Target, a DUF6197 family protein from Streptomyces: MQGLIGQVEEVYSAGPGGYPHPTTRHTLRTARELIIRYGWTRGTLCDHRGLCLLGSVQAAALAYDPAVWAREVAAAETRLMATLSTRDPHDLPRFNNRQTWAGPVLDLLLTAAN

Starting design, a 75-residue minibinder: SNMTDAEKDAKLMREYKELHRLAMLNKKVAAKKPKDYTDEDKAILRAMRKYMKKLLKLFKAMIEFHANGGTASPQ

In silico complex, binder last:
Amino acid sequence: MQGLIGQVEEVYSAGPGGYPHPTTRHTLRTARELIIRYGWTRGTLCDHRGLCLLGSVQAAALAYDPAVWAREVAAAETRLMATLSTRDPHDLPRFNNRQTWAGPVLDLLLTAAN
Amino acid sequence: SNMTDAEKDAKLMREYKELHRLAMLNKKVAAKKPKDYTDEDKAILRAMRKYMKKLLKLFKAMIEFHANGGTASPQ
Repeated sequence: MQGLIGQVEEVYSAGPGGYPHPTTRHTLRTARELIIRYGWTRGTLCDHRGLCLLGSVQAAALAYDPAVWAREVAAAETRLMATLSTRDPHDLPRFNNRQTWAGPVLDLLLTAAN
Repeated sequence: SNMTDAEKDAKLMREYKELHRLAMLNKKVAAKKPKDYTDEDKAILRAMRKYMKKLLKLFKAMIEFHANGGTASPQ
């Protein structure tokens, strides 16, 4: 069960280069895999149903020190906003919470990661 | 009874704004060596660690729930 968190920690530890694009793409891909593995939710970051869009991104970056974690989460969320063609960060939780299933959230993460 | 979608959105956005505020403050801390940290710098890092611990706790609870559900009924 520690595998995903441990894998994220190992990848970022092994590649300390800090390039925003490669680590941010990995963060977005990992976030998508977390939703696939554990499920999707809305109205909260994470619960027994799974993770929401924002929760998945925040969880995917947990391998980092606090300063790096905050920067990677912000960078990932900026790519998600760009993918939705919005400058309003409230559109991220709105997008998640308007869905009836995980599909569009998984698609957004995939698109933003490429 | 339960929170509306708007109330859920607002709750999530407040947590996101707090994280974003801490990240902007943490930019200054990231430029320093630990030996040069002020008390304010240390407080910012403590707040970030506290938030990350809360998130990890929620994530671990979800993993444990998922594992238990997987053993209860495979079909």

The binder met the target with two helices. Helix 1 lay against the target loop at Gly43 to Leu45 and reached Glu77 and the helical stretch from Pro89 to Asn97. Helix 2 covered a largely nonpolar target surface running from Pro66 and Trp69, past Gln58 and Leu62, to Leu51 and Tyr38. All structures and binding effects described here were computed rather than measured. Each variant was compared with the working design, the best sequence up to that point.

## Variant 1: D5S

Binder Asp5, early in helix 1, had no stable contact with the target. The D5S variant, built from the starting design, was predicted to be neither stronger nor weaker. Serine also stayed clear of the target, which probably explains the indifference, and the mutation was not kept.

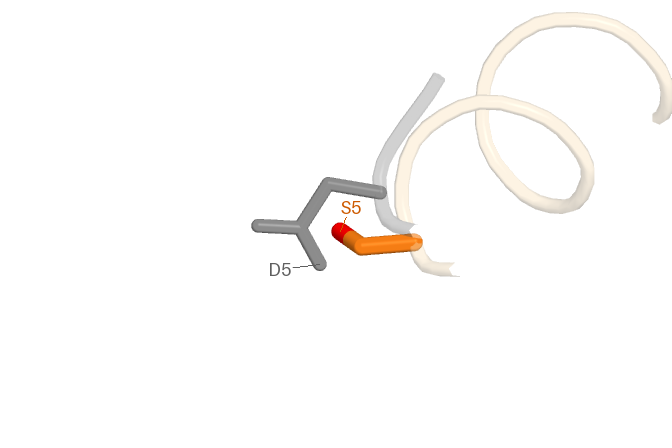
D5S, with the old binder laid onto the new pose, the old side chain gray and the new one orange; target residues, blue in close-ups, are too distant to appear. Only one of the repeated predictions is pictured each time, with dashes for its possible hydrogen bonds; only those that persist from model to model count as bonds in the text.

## Variant 2: F59D

Phe59 in binder helix 2 rested against target Tyr38, Leu51 and Ala59. The sequence containing F59D was predicted to bind far more loosely and was discarded. No reliable pose emerged, but replacing an aromatic ring with a carboxylate in this nonpolar patch would likely cost both packing and hydration.

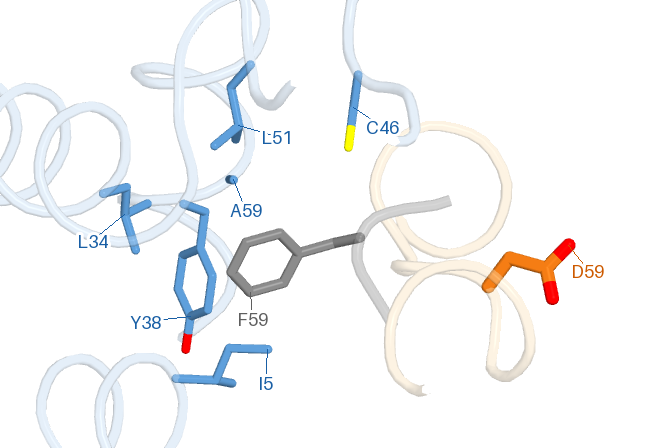
F59D laid onto the earlier pose, near target Leu34, Tyr38, Leu51 and Ala59.

## Variant 3: L12P

Leu12 in binder helix 1 contacted target Gly43, Thr44, Leu45 and Pro93. With L12P introduced, binding was expected to stay about the same. Proline held only the Gly43 and Thr44 contacts and usually strains a helix, so the contacts do not explain this tolerance. Leucine was retained.

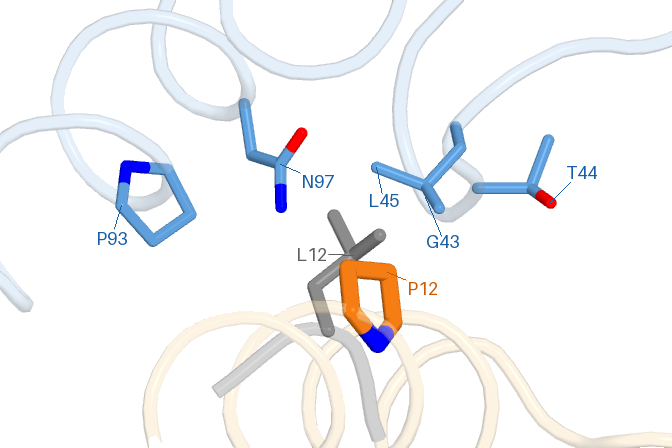
L12P with target Gly43, Thr44, Leu45, Pro93 and Asn97.

## Variant 4: L55A

Binder Leu55, midway along helix 2, lay against target Gln58 and Leu62. The L55A variant was the weaker binder in the prediction and was dropped. It could not be placed on the target with confidence; a methyl group was probably too short to fill the space.

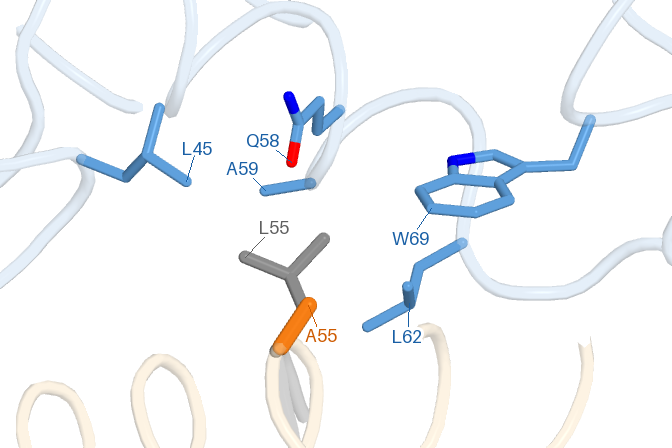
L55A with target Leu45, Gln58, Ala59, Leu62 and Trp69.

## Variant 5: M62V

Met62 in binder helix 2 reached target Tyr38 and the loop residues Cys46, Asp47, Gly50 and Leu51. The sequence containing M62V was computed to bind more loosely, and its pose was uncertain. Short, branched valine presumably could not follow methionine into the loop. Met62 stayed.

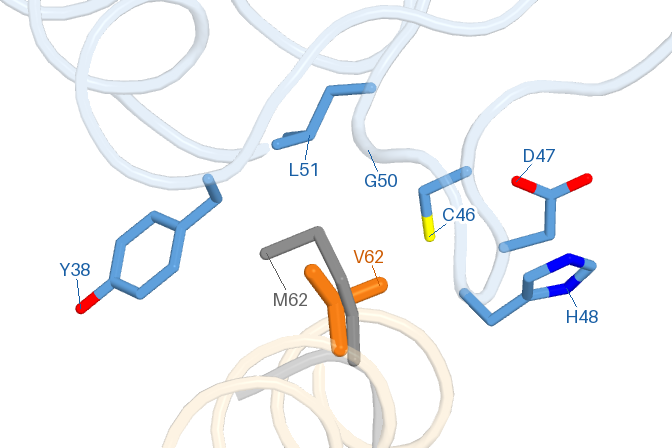
M62V with target Tyr38, Cys46, Asp47, Gly50 and Leu51.

## Variant 6: M48I

Met48 in binder helix 2 sat on target Pro66 and Trp69. When M48I was introduced, predicted binding improved greatly. Isoleucine preserved both contacts and added target Ala70, while binder Asn26 gained a hydrogen bond to the backbone of target Ala67. That bond had also appeared with D5S, without benefit, so the fit of a compact, less flexible side chain is the likelier cause. This variant became the working design.

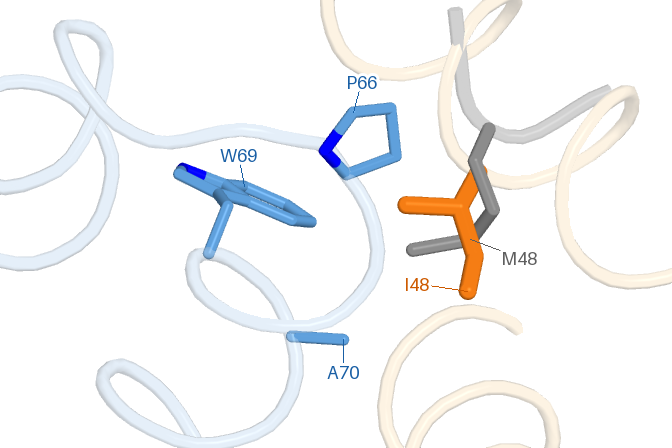
M48I with target Pro66, Trp69 and Ala70.

## Variant 7: L55F

In the working design, Leu55 touched target Gln58 and Trp69. The L55F variant was modelled as the stronger binder and was carried forward. The ring spanned target Leu45, Gly55, Gln58, Ala59 and Leu62, although binder Met52 lost its contact with that last residue. Together with L55A, this suggests a hollow that rewards a large nonpolar side chain.

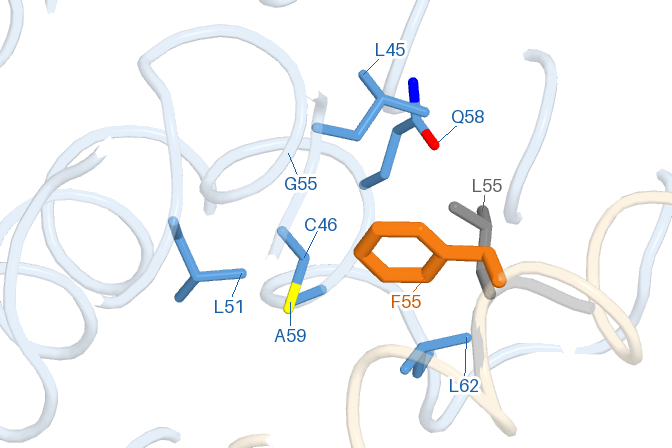
L55F with target Leu45, Gly55, Gln58, Ala59 and Leu62.

## Variant 8: A47E

Ala47 in binder helix 2 made no lasting target contact. The sequence containing A47E bound with essentially unchanged predicted tightness. Glutamate found no partner either and probably faced solvent, where a charge costs little. The mutation was not adopted.

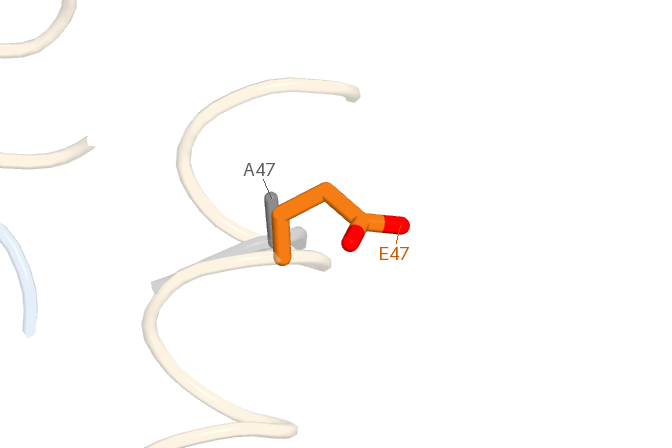
A47E, with no target residue near enough to be drawn.

## Variant 9: L19M

Leu19 in binder helix 1 leaned on target Gln58 and Trp69. Introducing L19M improved computed binding, and the mutation was kept. Methionine contacted target Trp69 and Val73. Nearer the start of the helix, binder Leu12 gained contact with target Gly43, and binder Lys8 formed a backbone hydrogen bond to target Asn97 while approaching Arg42. The unbranched side chain may have let the whole helix settle better.

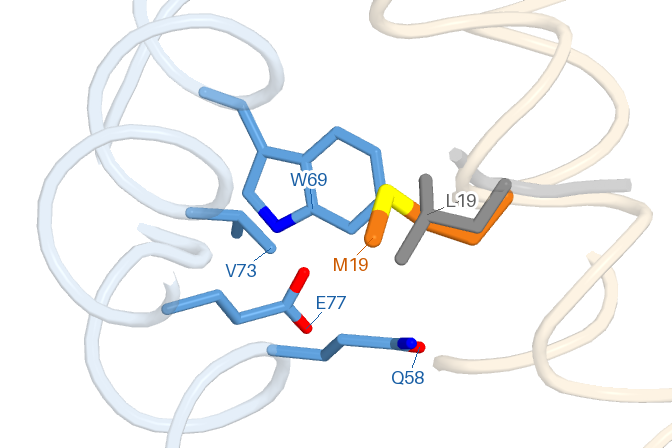
L19M with target Gln58, Trp69, Val73 and Glu77.

## Variant 10: H66Q

Binder His66, near the end of helix 2, rested on target Tyr38. The H66Q variant was predicted to be no stronger or weaker than the working design. Glutamine kept that contact and hydrogen-bonded to the backbones of target Tyr38 and His48, perhaps only replacing bonds to water. Histidine remained.

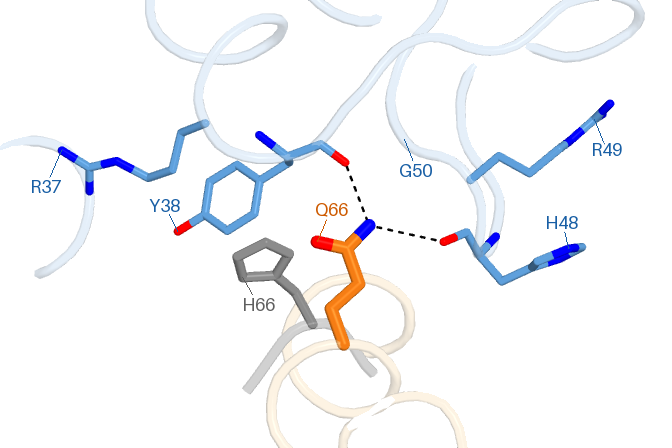
H66Q with target Arg37, Tyr38 and His48.

## Variant 11: L58W

Leu58 in binder helix 2 touched only target Cys46. The sequence containing L58W was modelled to bind about as tightly as before and was set aside. Tryptophan also reached target Leu45, but extra bulk at this apparently peripheral position added little.

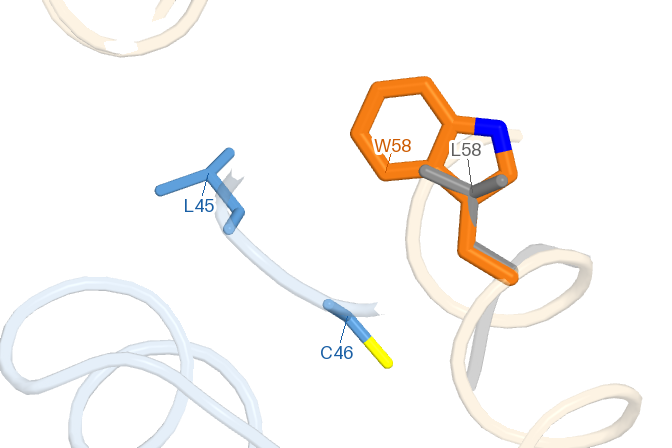
L58W with target Leu45 and Cys46.

## Variant 12: K8Y

Lys8 in binder helix 1 contacted target Gly43, made a backbone hydrogen bond to Asn97 and lay near the like-charged Arg42. With K8Y introduced, predicted binding weakened, so lysine was retained. Tyrosine removed the charge pairing and kept the other two interactions, but binder Tyr16 and Lys17 lost contact with target His90. A small shift of the helix may have outweighed any electrostatic relief.

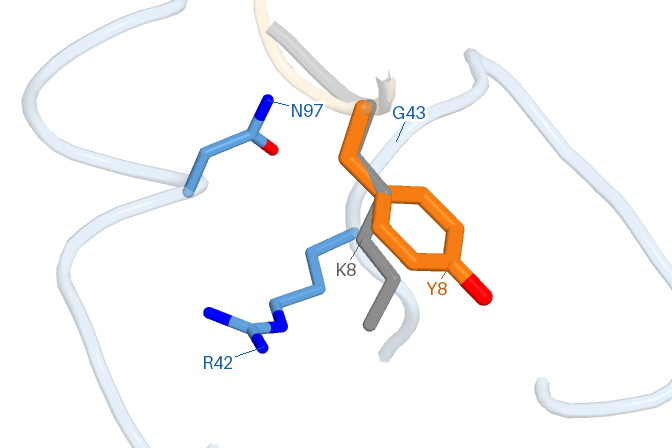
K8Y with target Arg42, Gly43 and Asn97.

## Variant 13: M52F

Met52 in binder helix 2 lay over target Pro66 and Trp69. The M52F variant was computed to be about equal to the working design and was not kept. Phenylalanine added target Leu62, while binder Asn26 and Leu45 stopped packing against target Ala67; the gain and losses may have cancelled.

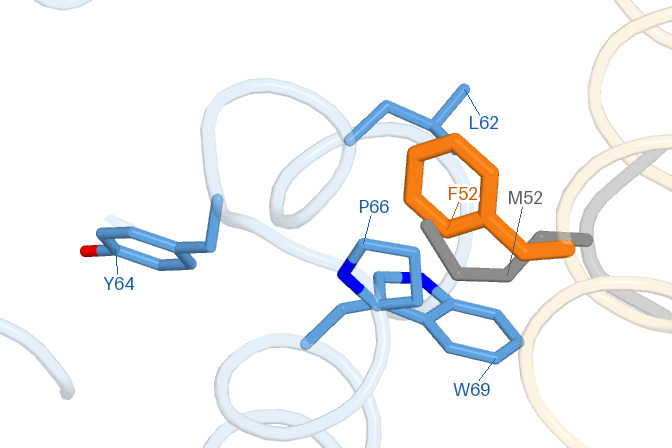
M52F with target Leu62, Tyr64, Pro66 and Trp69.

## Variant 14: E64A

Glu64 in binder helix 2 had no persistent partner on the target. The sequence containing E64A showed about the same predicted affinity. Alanine had no partner either, consistent with a position outside the interface, and glutamate was left in place.

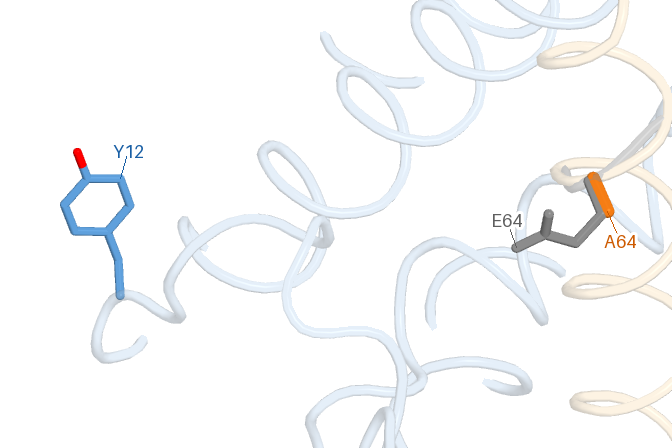
E64A with target Tyr12.

## Variant 15: Y51H

Tyr51 in binder helix 2 hydrogen-bonded to target Gln58 and pressed against both Gln58 and Trp69. Introducing Y51H weakened modelled binding, and the mutation was rejected. Histidine preserved the hydrogen bond and the Trp69 contact but not the packing against Gln58, suggesting that the larger ring contributed something the bond alone could not.

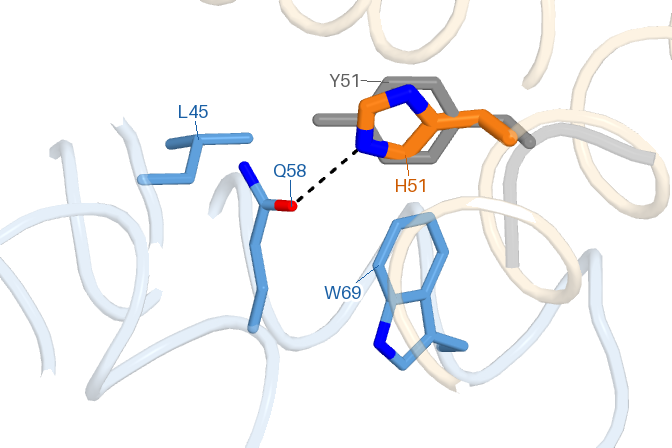
Y51H with target Leu45, Gln58 and Trp69.

## Variant 16: L12A

By this stage, binder Leu12 was nestled among target Gly43, Thr44, Leu45, Cys52, Leu54, Pro93 and Asn97. The L12A variant was predicted to be a far weaker binder and was discarded. Alanine only grazed Pro93 and Asn97, and binder Lys8, Glu15 and Tyr16 each lost an interaction. An underfilled pocket is the likely cause. Proline, tolerated earlier, offers more nonpolar surface than alanine and was tried when this position was less enclosed.

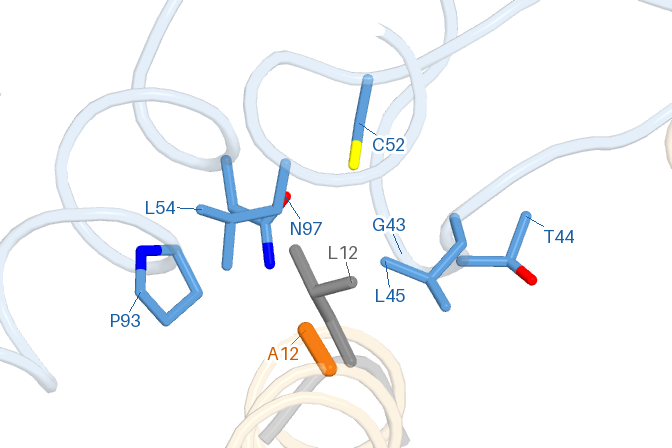
L12A with target Gly43, Thr44, Leu45, Cys52, Leu54, Pro93 and Asn97.

## Variant 17: N26G

Asn26 in binder helix 1 touched target Ala67 and Ala70 and hydrogen-bonded to the Ala67 backbone. The sequence containing N26G was computed to bind more tightly and became the working design. Glycine merely brushed Ala70, but binder His20 gained a hydrogen bond to target Glu77, binder Ala23 met target Val73, and binder Met19 moved from Val73 to target Leu54. Removing the side chain may have allowed helix 1 to sit closer.

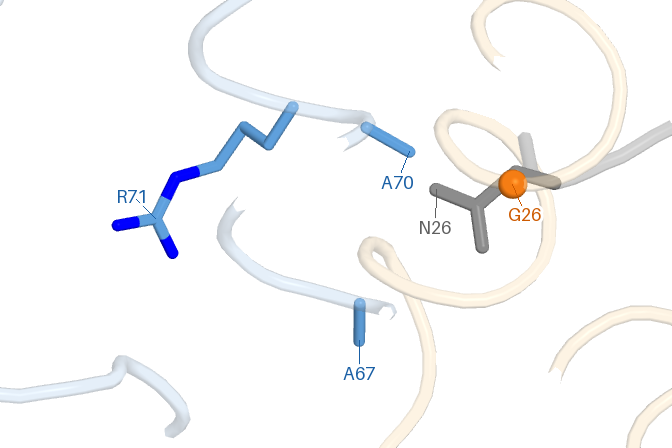
N26G with target Ala67, Ala70 and Arg71.

## Variant 18: F65H

Binder Phe65, late in helix 2, lay against target His48. With F65H introduced, binding was expected to remain much the same. Histidine made the same contact, so either flat ring appeared sufficient. Phenylalanine was retained.

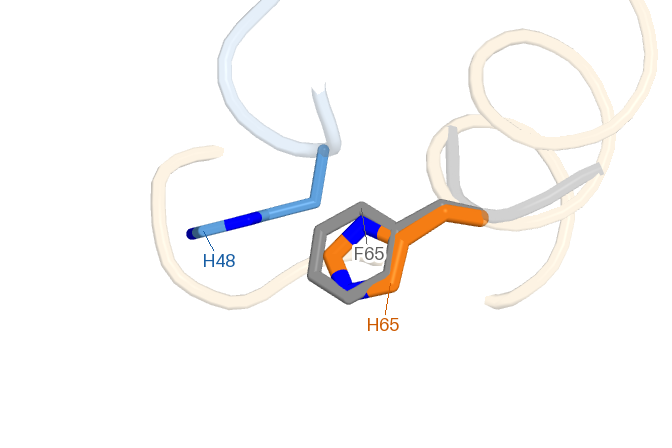
F65H with target His48.

## Variant 19: E15W

Glu15 in binder helix 1 lay along target Thr44 and Leu45, hydrogen-bonding to Thr44 and to the Leu45 backbone. The E15W variant was by far the weaker binder in the prediction and was not kept. Tryptophan retained only the packing against Leu45. Hydrogen bonds from binder Lys11 to target Thr44 and from binder Lys8 to target Asn97 also disappeared. The bulky indole, unable to accept hydrogen bonds as a carboxylate does, probably disrupted this polar network.

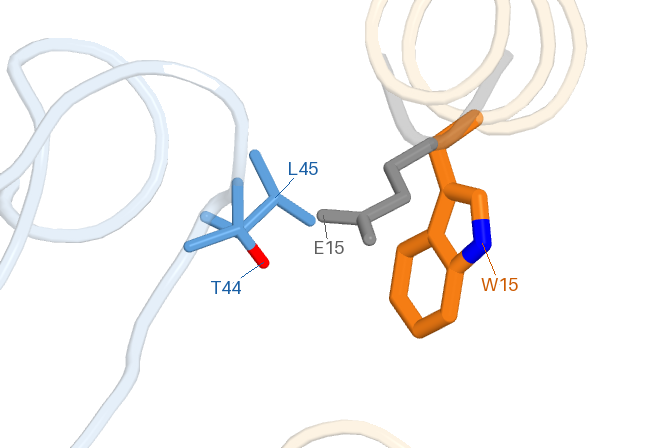
E15W with target Thr44 and Leu45.

## Final design and target preferences

The best design carried M48I, L55F, L19M and N26G. It was predicted to bind far better than the start, with a confidently modelled interface.

Final sequence: SNMTDAEKDAKLMREYKEMHRLAMLGKKVAAKKPKDYTDEDKAILRAIRKYMKKFLKLFKAMIEFHANGGTASPQ

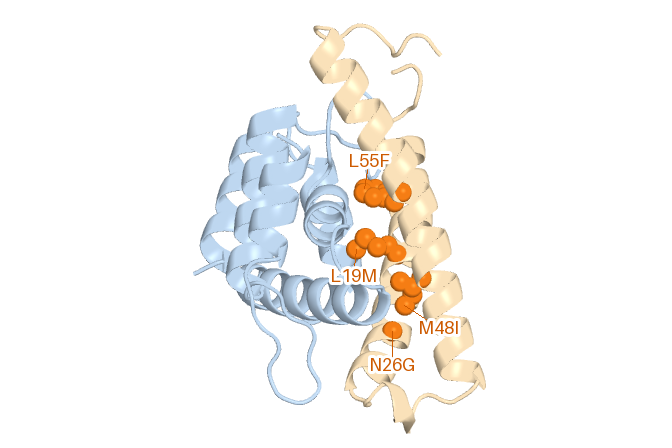
The final complex, with the target pale blue, the binder pale orange and side chains that differ from the start as orange spheres.

On binder helix 2, the predictions favored a nonpolar face matched to the target's shape: isoleucine at 48 against target Pro66 and Trp69, tyrosine at 51 to both cover and hydrogen-bond with target Gln58, phenylalanines at 55 and 59 around target Ala59, and a long methionine at 62 between target Tyr38 and the adjacent loop. Smaller side chains at binder positions 51, 55 and 62 were disfavored, and aspartate at 59 strongly so.

On binder helix 1, they favored leucine at 12 between target Leu45 and Pro93, glutamate at 15 to bond with the target's Thr44 loop, flexible methionine at 19 beside target Trp69, and glycine at 26 near target Ala70. Alanine at 12 and tryptophan at 15 carried large predicted penalties, and lysine was preferred to tyrosine at 8 despite the nearby positive charge.

The mutations tried at binder positions 5, 47 and 64, outside the interface, made little predicted difference, as did those at the contacting positions 52, 58, 65 and 66. Added contacts alone were thus a poor guide, and the predictions appeared to favor side chains that fitted locally while letting the rest of each helix lie well against the target.